Designing a nanobody against a Cryobacterium DUF222 domain-containing protein

The target is a DUF222 domain-containing protein from Cryobacterium.

Target sequence: MTNLLEHPAADAAPGSSAAAWAVAELQALATGLAGALRCSVVGGFDDDGLLQVTTAVEVLGRRVDALRVATAAEVANRSRPELGTGRLSARRGCRTPGELLERVTLVSGPTAQRRMRLGRQLRTGRSLTGEPLPPLFPATAISLATGAIGIDTADAILTALTPTLRCTDLDSVQAAETELVAAATGTSSETPVPASA

Starting nanobody, numbered sequentially: QVQLVESGGGLVQAGGSLRLSCTASGRTDGILMMAWFRQAPGKERDRVSAIIVEGSPTWYHDSVKGRFTISRDNAKNTVYLQMNSLKPEDTAVYYCAALVLSEKNPLSFNYYWGQGTQVTVSS

Structure prediction before any mutation:
């Protein structure tokens, strides 16, 4: 682990130079993508090439969607009501983090709400002592972050499992989560234990 | 608690099609995912396709992608596997499986399996 990867930064806000670097990198990627593939050339691909490009675009889009969810989650976290007038949304003249996201990204209200909802369920939290807490749905969080599943599949898994948390313990829900992620990604699943008669 | 009954297997020539059906009965309200597996003689059982009930995301093994389609009829608690452009290497016993939230105390998630249906693809 390098010093930057040991993450004393997990205890401190990123510096403005770190965010500026990330923005510059994202802008360079967007410029590179526009140069590599324009929408106007898509019609010239043969069928197999079109489907290969469609798949590659989906892989890239999944990585972007993971970041959209993660940034929405952090905006919401810094806009918690208990922070009062110090919360991020209030300091930027917005009533809610959803309004702030809409203003910054120009997405619809429902899109902003979906990103924040998924982000809350998939983000790493903090204990009172500052230790990282695992996300409620760790298998889904990892799979979304790596692009192994898309946001629609992540949402489907969380929607299916969230109500079961009131009926059974977290370990059992996370075991089922692991099975759903395995099915969605095509990873090998161990032969399941047969149901008791 | 959940019973799965497959149908639709049989003998077909290479290049042909079959449609498998799997109907779930019993305590079906806890089904989270349904899947098709297959097992050829001397081989391990492999997942061929799966569908998550919520939102209907689907997955396919690379060997069947583009030829097989999984679908679900919510009203009938039935999942289908449309198998087109069949090859001799698709010959296997096909099993329906479901991942189900059990209502036994304590609650748990269990797999249930059908008895299987034979698919034979002749060259």
């Amino acid at each position: 682990m390098t010093n930057l990867l040991e993450h004393p930064a997990a205890d401190a806000a990123p510096g403005s130079s770190a965010a500026a670097w990330a923005v510059a990198e994202l802008q360079a990627l967007a410029t590179g993508l526009a140069g590599a593939l324009r929408c106007s050339v898509v019609g010239g691909f043969d069928d197999d090439g079109l489907l290969q490009v469609t798949t590659a675009v989906e892989v890239l889009g999944r990585r972007v969607d993971a970041l959209r969810v993660a940034t929405a989650a952090e905006v919401a976290n810094r806009s918690r009501p208990e922070l009062g007038t110090g919360r991020l949304s209030a300091r930027r003249g917005c009533r809610t983090p959803g309004e702030l996201l809409e203003r910054v990204t120009l997405v619809s209200g429902p899109t902003a709400q979906r990103r924040m909802r998924l982000g809350r369920q998939l983000r790493t939290g903090r204990s009172l002592t500052g230790e990282p807490l695992p996300p409620l749905f760790p298998a889904t969080a990892i799979s979304l972050a790596t692009g192994a599943i898309g946001i629609d599949t992540a949402d489907a898994i969380l929607t299916a499992l969230t109500p079961t948390l009131r009926c059974t313990d977290l370990d059992s829900v996370q075991a089922a989560e692991t099975e759903l992620v395995a099915a969605a990604t095509g990873t090998s699943s161990e032969t399941p234990v047969p149901a008791s008669a | 608690q959940v019973q799965l009954v497959e149908s639709g297997g049989g003998l077909v020539q290479a290049g042909g099609s079959l449609r498998l059906s799997c109907t779930a009965s019993g305590r079906t309200d806890g089904i989270l995912m349904m899947a098709w597996f297959r097992q050829a003689p001397g081989k391990e059982r492999d997942r061929v396709s799966a569908i998550i009930v919520e939102g209907s995301p689907t997955w396919y093994h690379d060997s069947v992608k583009g030829r097989f389609t999984i679908s679900r009829d919510n009203a009938k608690n039935t999942v289908y596997l449309q198998m087109n452009s069949l090859k001799p290497e698709d010959t296997a016993v096909y099993y329906c499986a479901a991942l189900v939230l059990s209502e036994k105390n304590p609650l748990s998630f269990n797999y249930y399996w059908g008895q299987g249906t034979q698919v034979t693809v002749s060259s």

All structures and binding effects here come from computation, not experiment.

1. With A50H and P57E in CDR2, the nanobody is predicted to bind far more weakly. In the starting design, our first template, A50 grazes target A183 and P57 rests on target A156. A bulky histidine and a charged glutamate may suit these small nonpolar partners poorly, but the variant has no reliable pose to show it.

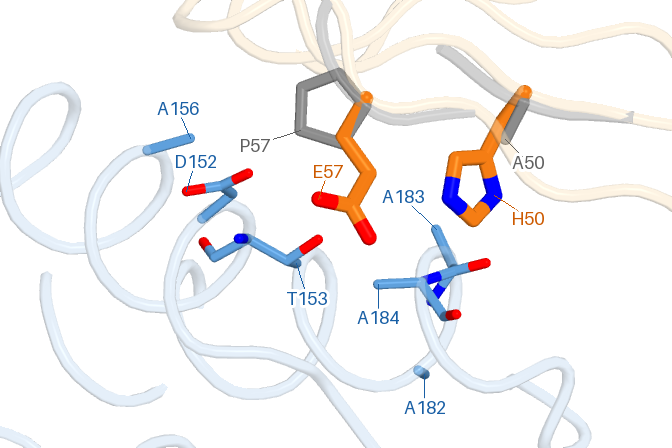
P57E and A50H overlaid on the template's pose near target A156 and A183, with old side chains gray, new ones orange and target residues blue. Each close-up shows one of several predicted models, with close polar atoms joined by dashes; the text follows the consensus of the predictions, so the two can differ.

2. Smaller replacements at the same positions, A50G and P57A, also make predicted binding much weaker. The variant cannot be placed with confidence. Crowding is an unlikely cause this time, but the pair may loosen CDR2 and thin its contacts with target A183 and A156.

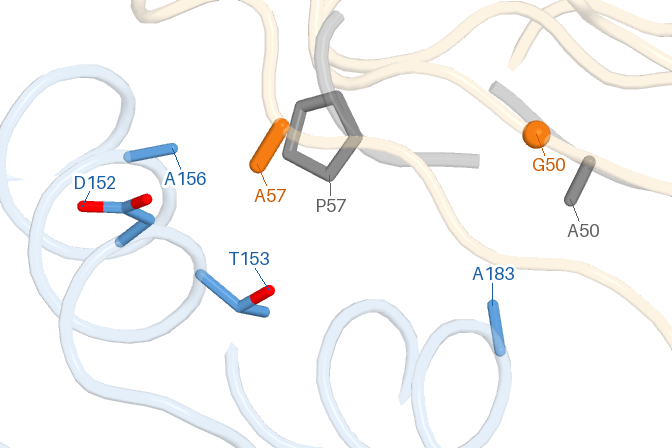
P57A and A50G beside target A156 and A183.

3. K104M and Y111N, both in CDR3, lower predicted affinity sharply. The template's K104 has no lasting contact, whereas Y111 lies against target E179 and hydrogen bonds to it. No clear pose emerges, so we can only infer that asparagine is too short to do the same job.

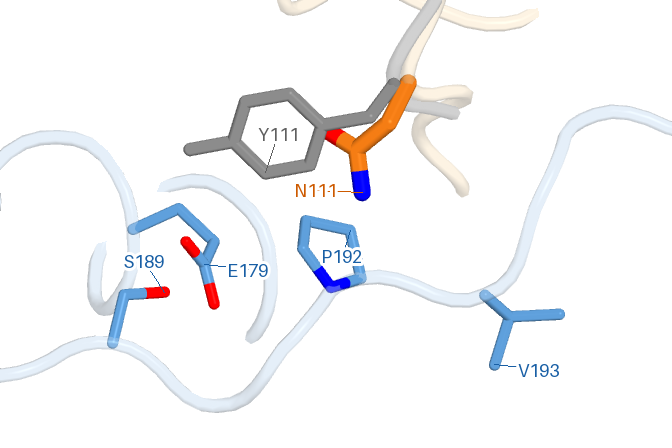
Y111N on the template's pose, near target E179, S189 and V193.

4. Pairing L101F with Y111R gives far weaker predicted binding. The nanobody's L101 has no regular partner at this point, so suspicion falls on removing the tyrosine from target E179. Arginine could in principle form a salt bridge there, yet the variant finds no dependable binding position.

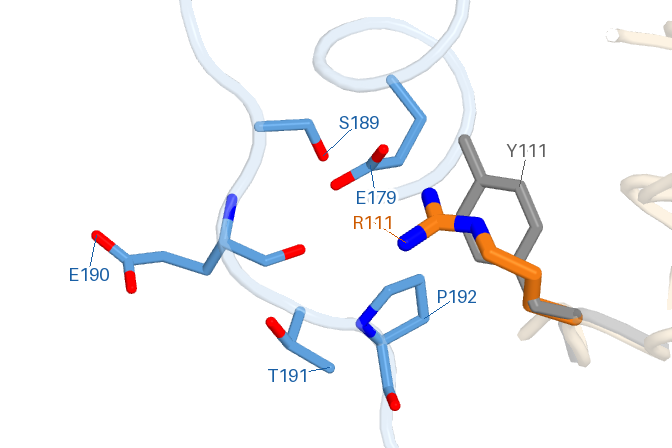
Y111R on the template's pose, near target E179 and E190.

5. The CDR2 pair I52H and P57L is predicted to bind much more weakly. In the template, I52 sits against target L180 and P57 against target A156. The new contacts are uncertain, but polar histidine may be a poor neighbor for leucine, and losing proline may relax the loop.

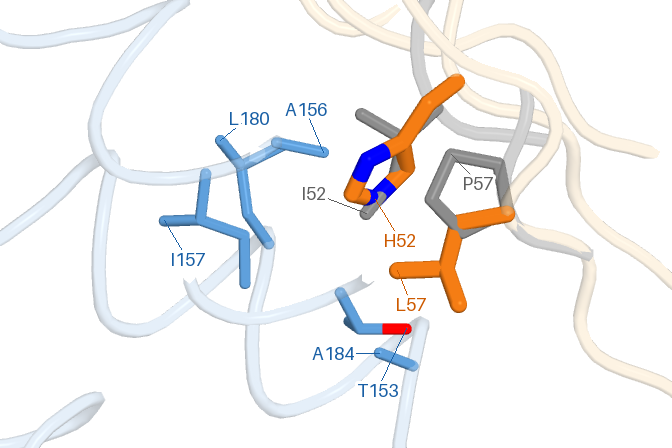
I52H and P57L on the template's pose, near target A156 and L180.

6. Predicted affinity is far lower with L32V in CDR1 and F109M in CDR3. The template's L32 only brushes target L161, A176 and L180, while F109 nestles among target T164, S172, V173 and A176. Flexible methionine may fill that patch less well than a flat ring, though there is no trustworthy pose to check.

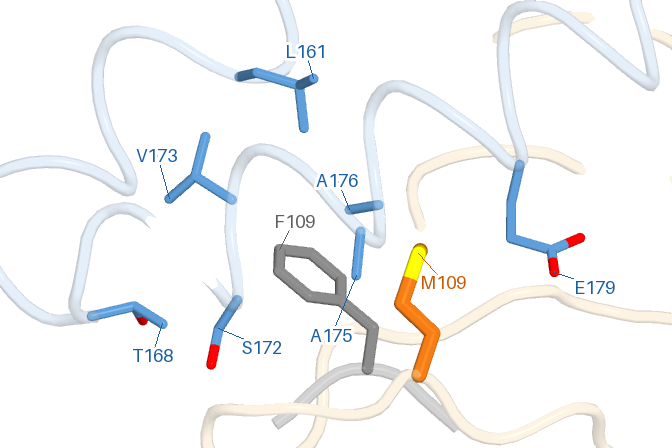
F109M among target L161, S172, V173 and A176.

7. M33L and Y111F make predicted binding much weaker. Beforehand, the nanobody's M33 leans on target L180 and A183; afterward, the pose is unresolved. Phenylalanine lacks the hydroxyl that tyrosine can offer target E179, a plausible cause, although the reshaped side chain at position 33 could also matter.

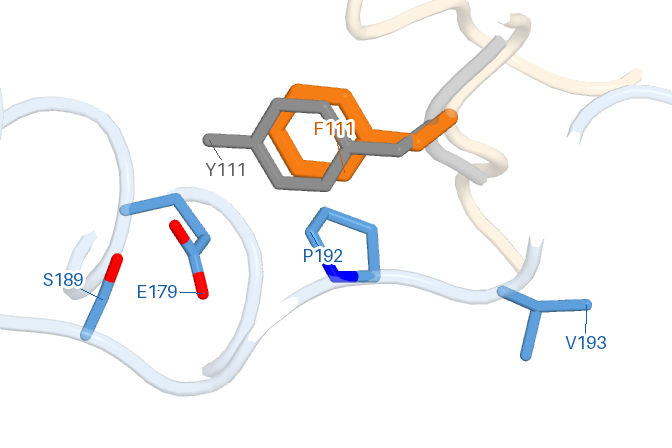
Y111F near target E179, S189 and P192.

8. With L32T and Y111W, predicted affinity is again far lower. Threonine makes the nanobody's light nonpolar contact at position 32 more polar, and tryptophan may be unable to meet target E179 as tyrosine does. The variant's placement is too uncertain to separate these ideas.

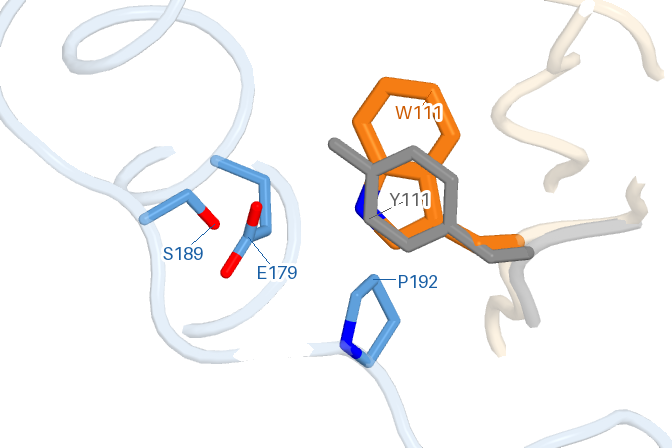
Y111W on the template's pose, near target E179, S189 and P192.

9. The neighboring replacements Y111S and Y112F yield much weaker predicted binding. The template's Y112 makes no consistent contact, so the likelier cause is that little serine cannot reproduce Y111's fit against target E179. No convincing pose results, and the starting design remains the template.

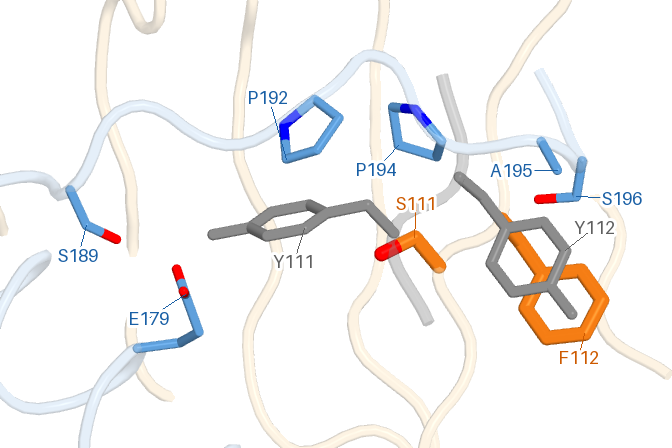
Y111S and Y112F near target E179, P194 and S196.

10. With G55T in CDR2 and S108T in CDR3, the nanobody is predicted to bind more tightly. Neither old residue has a stable contact, but T55 now rests on target T159, and T108 skims target T168 and S172. Elsewhere, the nanobody's L32 settles against target A160, L161 and L180, while its M33 leaves target A183 and its E54 leaves target A156 and T159. Threonine's branched side chain may add surface and steady the loops, though neither replacement can be credited alone. Both enter the template.

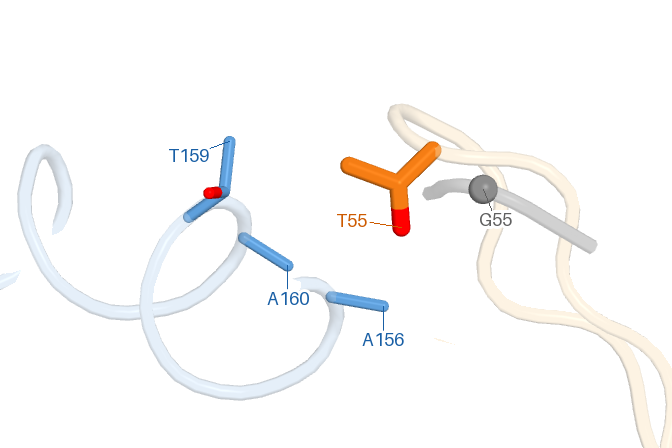
G55T beside target A156, T159 and A160.

11. L107I and N110F in CDR3 raise predicted affinity further. Position 107 keeps its backbone hydrogen bond to target T168 but gives up the one to target S172, which now bonds to the nanobody's T108. Where N110 had no steady partner, F110 lies against target P194 and S196, and the nanobody's L101 also gains contact with target T164 and C167. Aromatic rings often stack well on proline, which may contribute. This pair is carried forward.

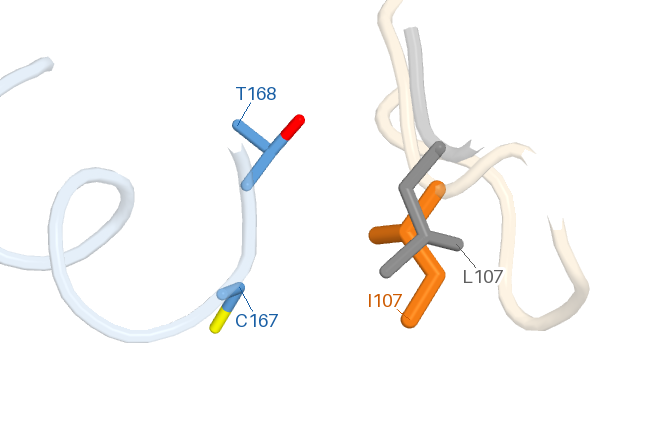
L107I beside target C167 and T168.

12. I52W with L101S is predicted to bind far more weakly than the new template. There, I52 meets target L180, and L101 covers target T164, C167 and T168. Tryptophan may be too large for the first site and serine too small for the second. The variant has no reliable pose and is set aside.

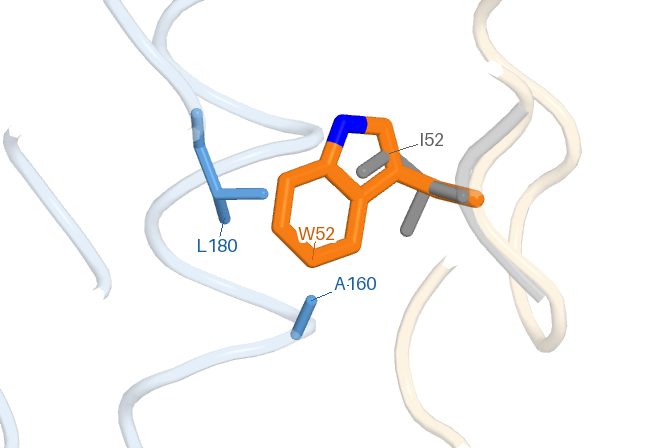
I52W on the template's pose, near target A160 and L180.

13. Combining L99K with Y111F leaves predicted affinity much lower. In the current template, L99 and Y111 both touch target V193, and Y111 retains its bond to target E179 alongside backbone-mediated bonds to target P194 and S196. The new pose is uncertain, but a charge beside valine and the missing hydroxyl are both plausible costs. As in step 7, Y111F is not tested alone, and the template stays.

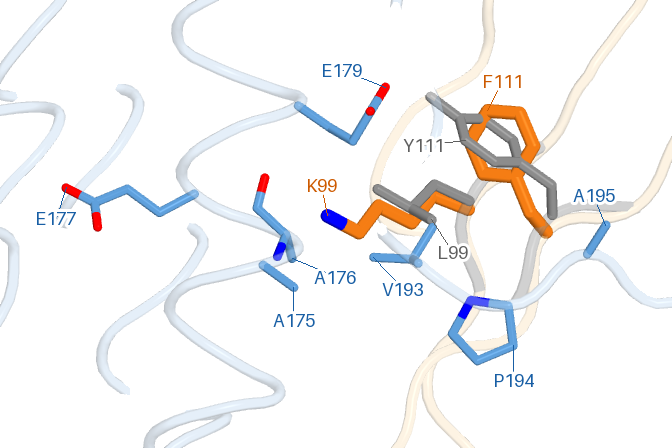
Y111F and L99K on the template's pose, near target E179, V193 and P194.

14. I52L and L101F make predicted binding stronger. The nanobody's L52 keeps target L180 and also reaches target A156, while F101 covers the same target T164, C167 and T168 as leucine did. Its F109 gains target L161, although its L32 loses target A160, L161 and L180. Both replacements preserve nonpolar character and may simply fit better. L101F also appeared in step 4, which hints that Y111R drove that loss, though the template differed. Both replacements are kept.

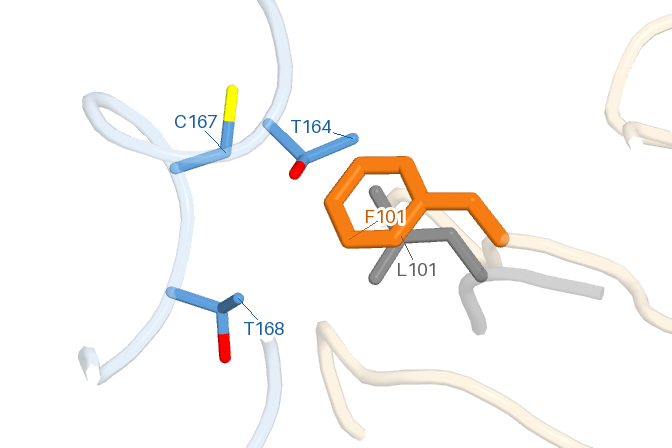
L101F beside target T164, C167 and T168.

15. With P57S and F109K, the nanobody is predicted to bind more weakly. Its S57 grazes target A156 just as proline did, but K109 touches only target A175, abandoning the patch formed by target L161, T164, S172, V173 and A176. The pose shifts: the nanobody's E54, T55 and L99 gain target A160, A156 and E179 respectively, while its I107 loses target C167 and T168, and its T108 loses the bond to target S172. Charged lysine probably suits the largely nonpolar patch poorly, and the pair is dropped.

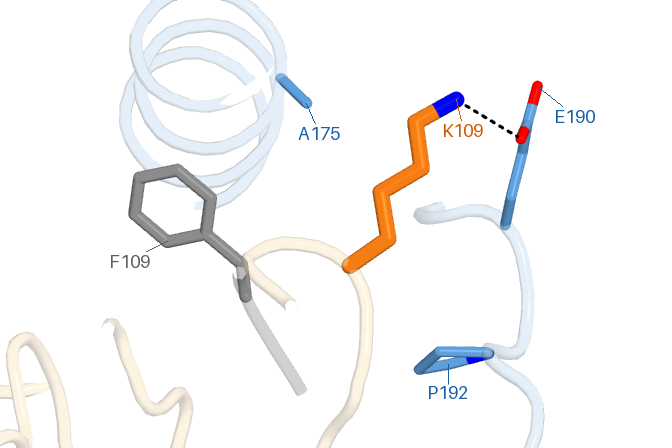
F109K near target A175, E190 and P192, with the template laid onto the new pose.

The best design comes from step 14. It carries I52L, G55T, L101F, L107I, S108T and N110F, has a confidently modelled interface, and is predicted to bind far more tightly than the starting nanobody.

Final sequence: QVQLVESGGGLVQAGGSLRLSCTASGRTDGILMMAWFRQAPGKERDRVSAILVETSPTWYHDSVKGRFTISRDNAKNTVYLQMNSLKPEDTAVYYCAALVFSEKNPITFFYYWGQGTQVTVSS

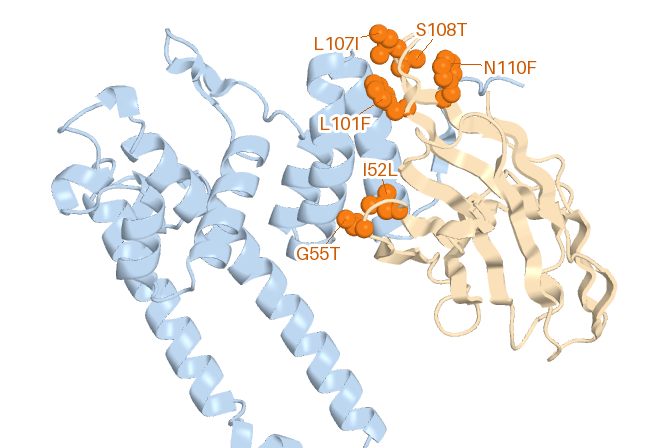
The final complex, with the target pale blue, the nanobody pale orange and side chains that differ from the start as orange spheres.

For this target, the predictions favor nonpolar side chains fitted closely to its helices. In the nanobody's CDR3, that means an aromatic F109 in the patch around target L161, V173 and A176, with a large hydrophobic residue such as F101 over target T164, C167 and T168. The nanobody's medium-sized M33 and L52 cover target L180, and its broad W59 spans target T153, I157, A183 and A184. Its T55 and F110 arrived in favorable pairs but are not among the final design's main contacts.

Polar contacts complete the modelled interface. The nanobody's Y111 hydrogen bonds to target E179, and its framework R47 adds a salt bridge to E179 and a bond to the backbone of target A182. Its D46, T108 and I107 backbone bond to target S188, S172 and T168 respectively.

Because the replacements all came in pairs, warnings about single positions are inferences. Still, the predictions favor keeping the nanobody's tyrosine at 111 and proline at 57, since every variant that changed either fared worse. They also argue against histidine or tryptophan at 52, a small polar residue at 101, and giving up the ring at 109.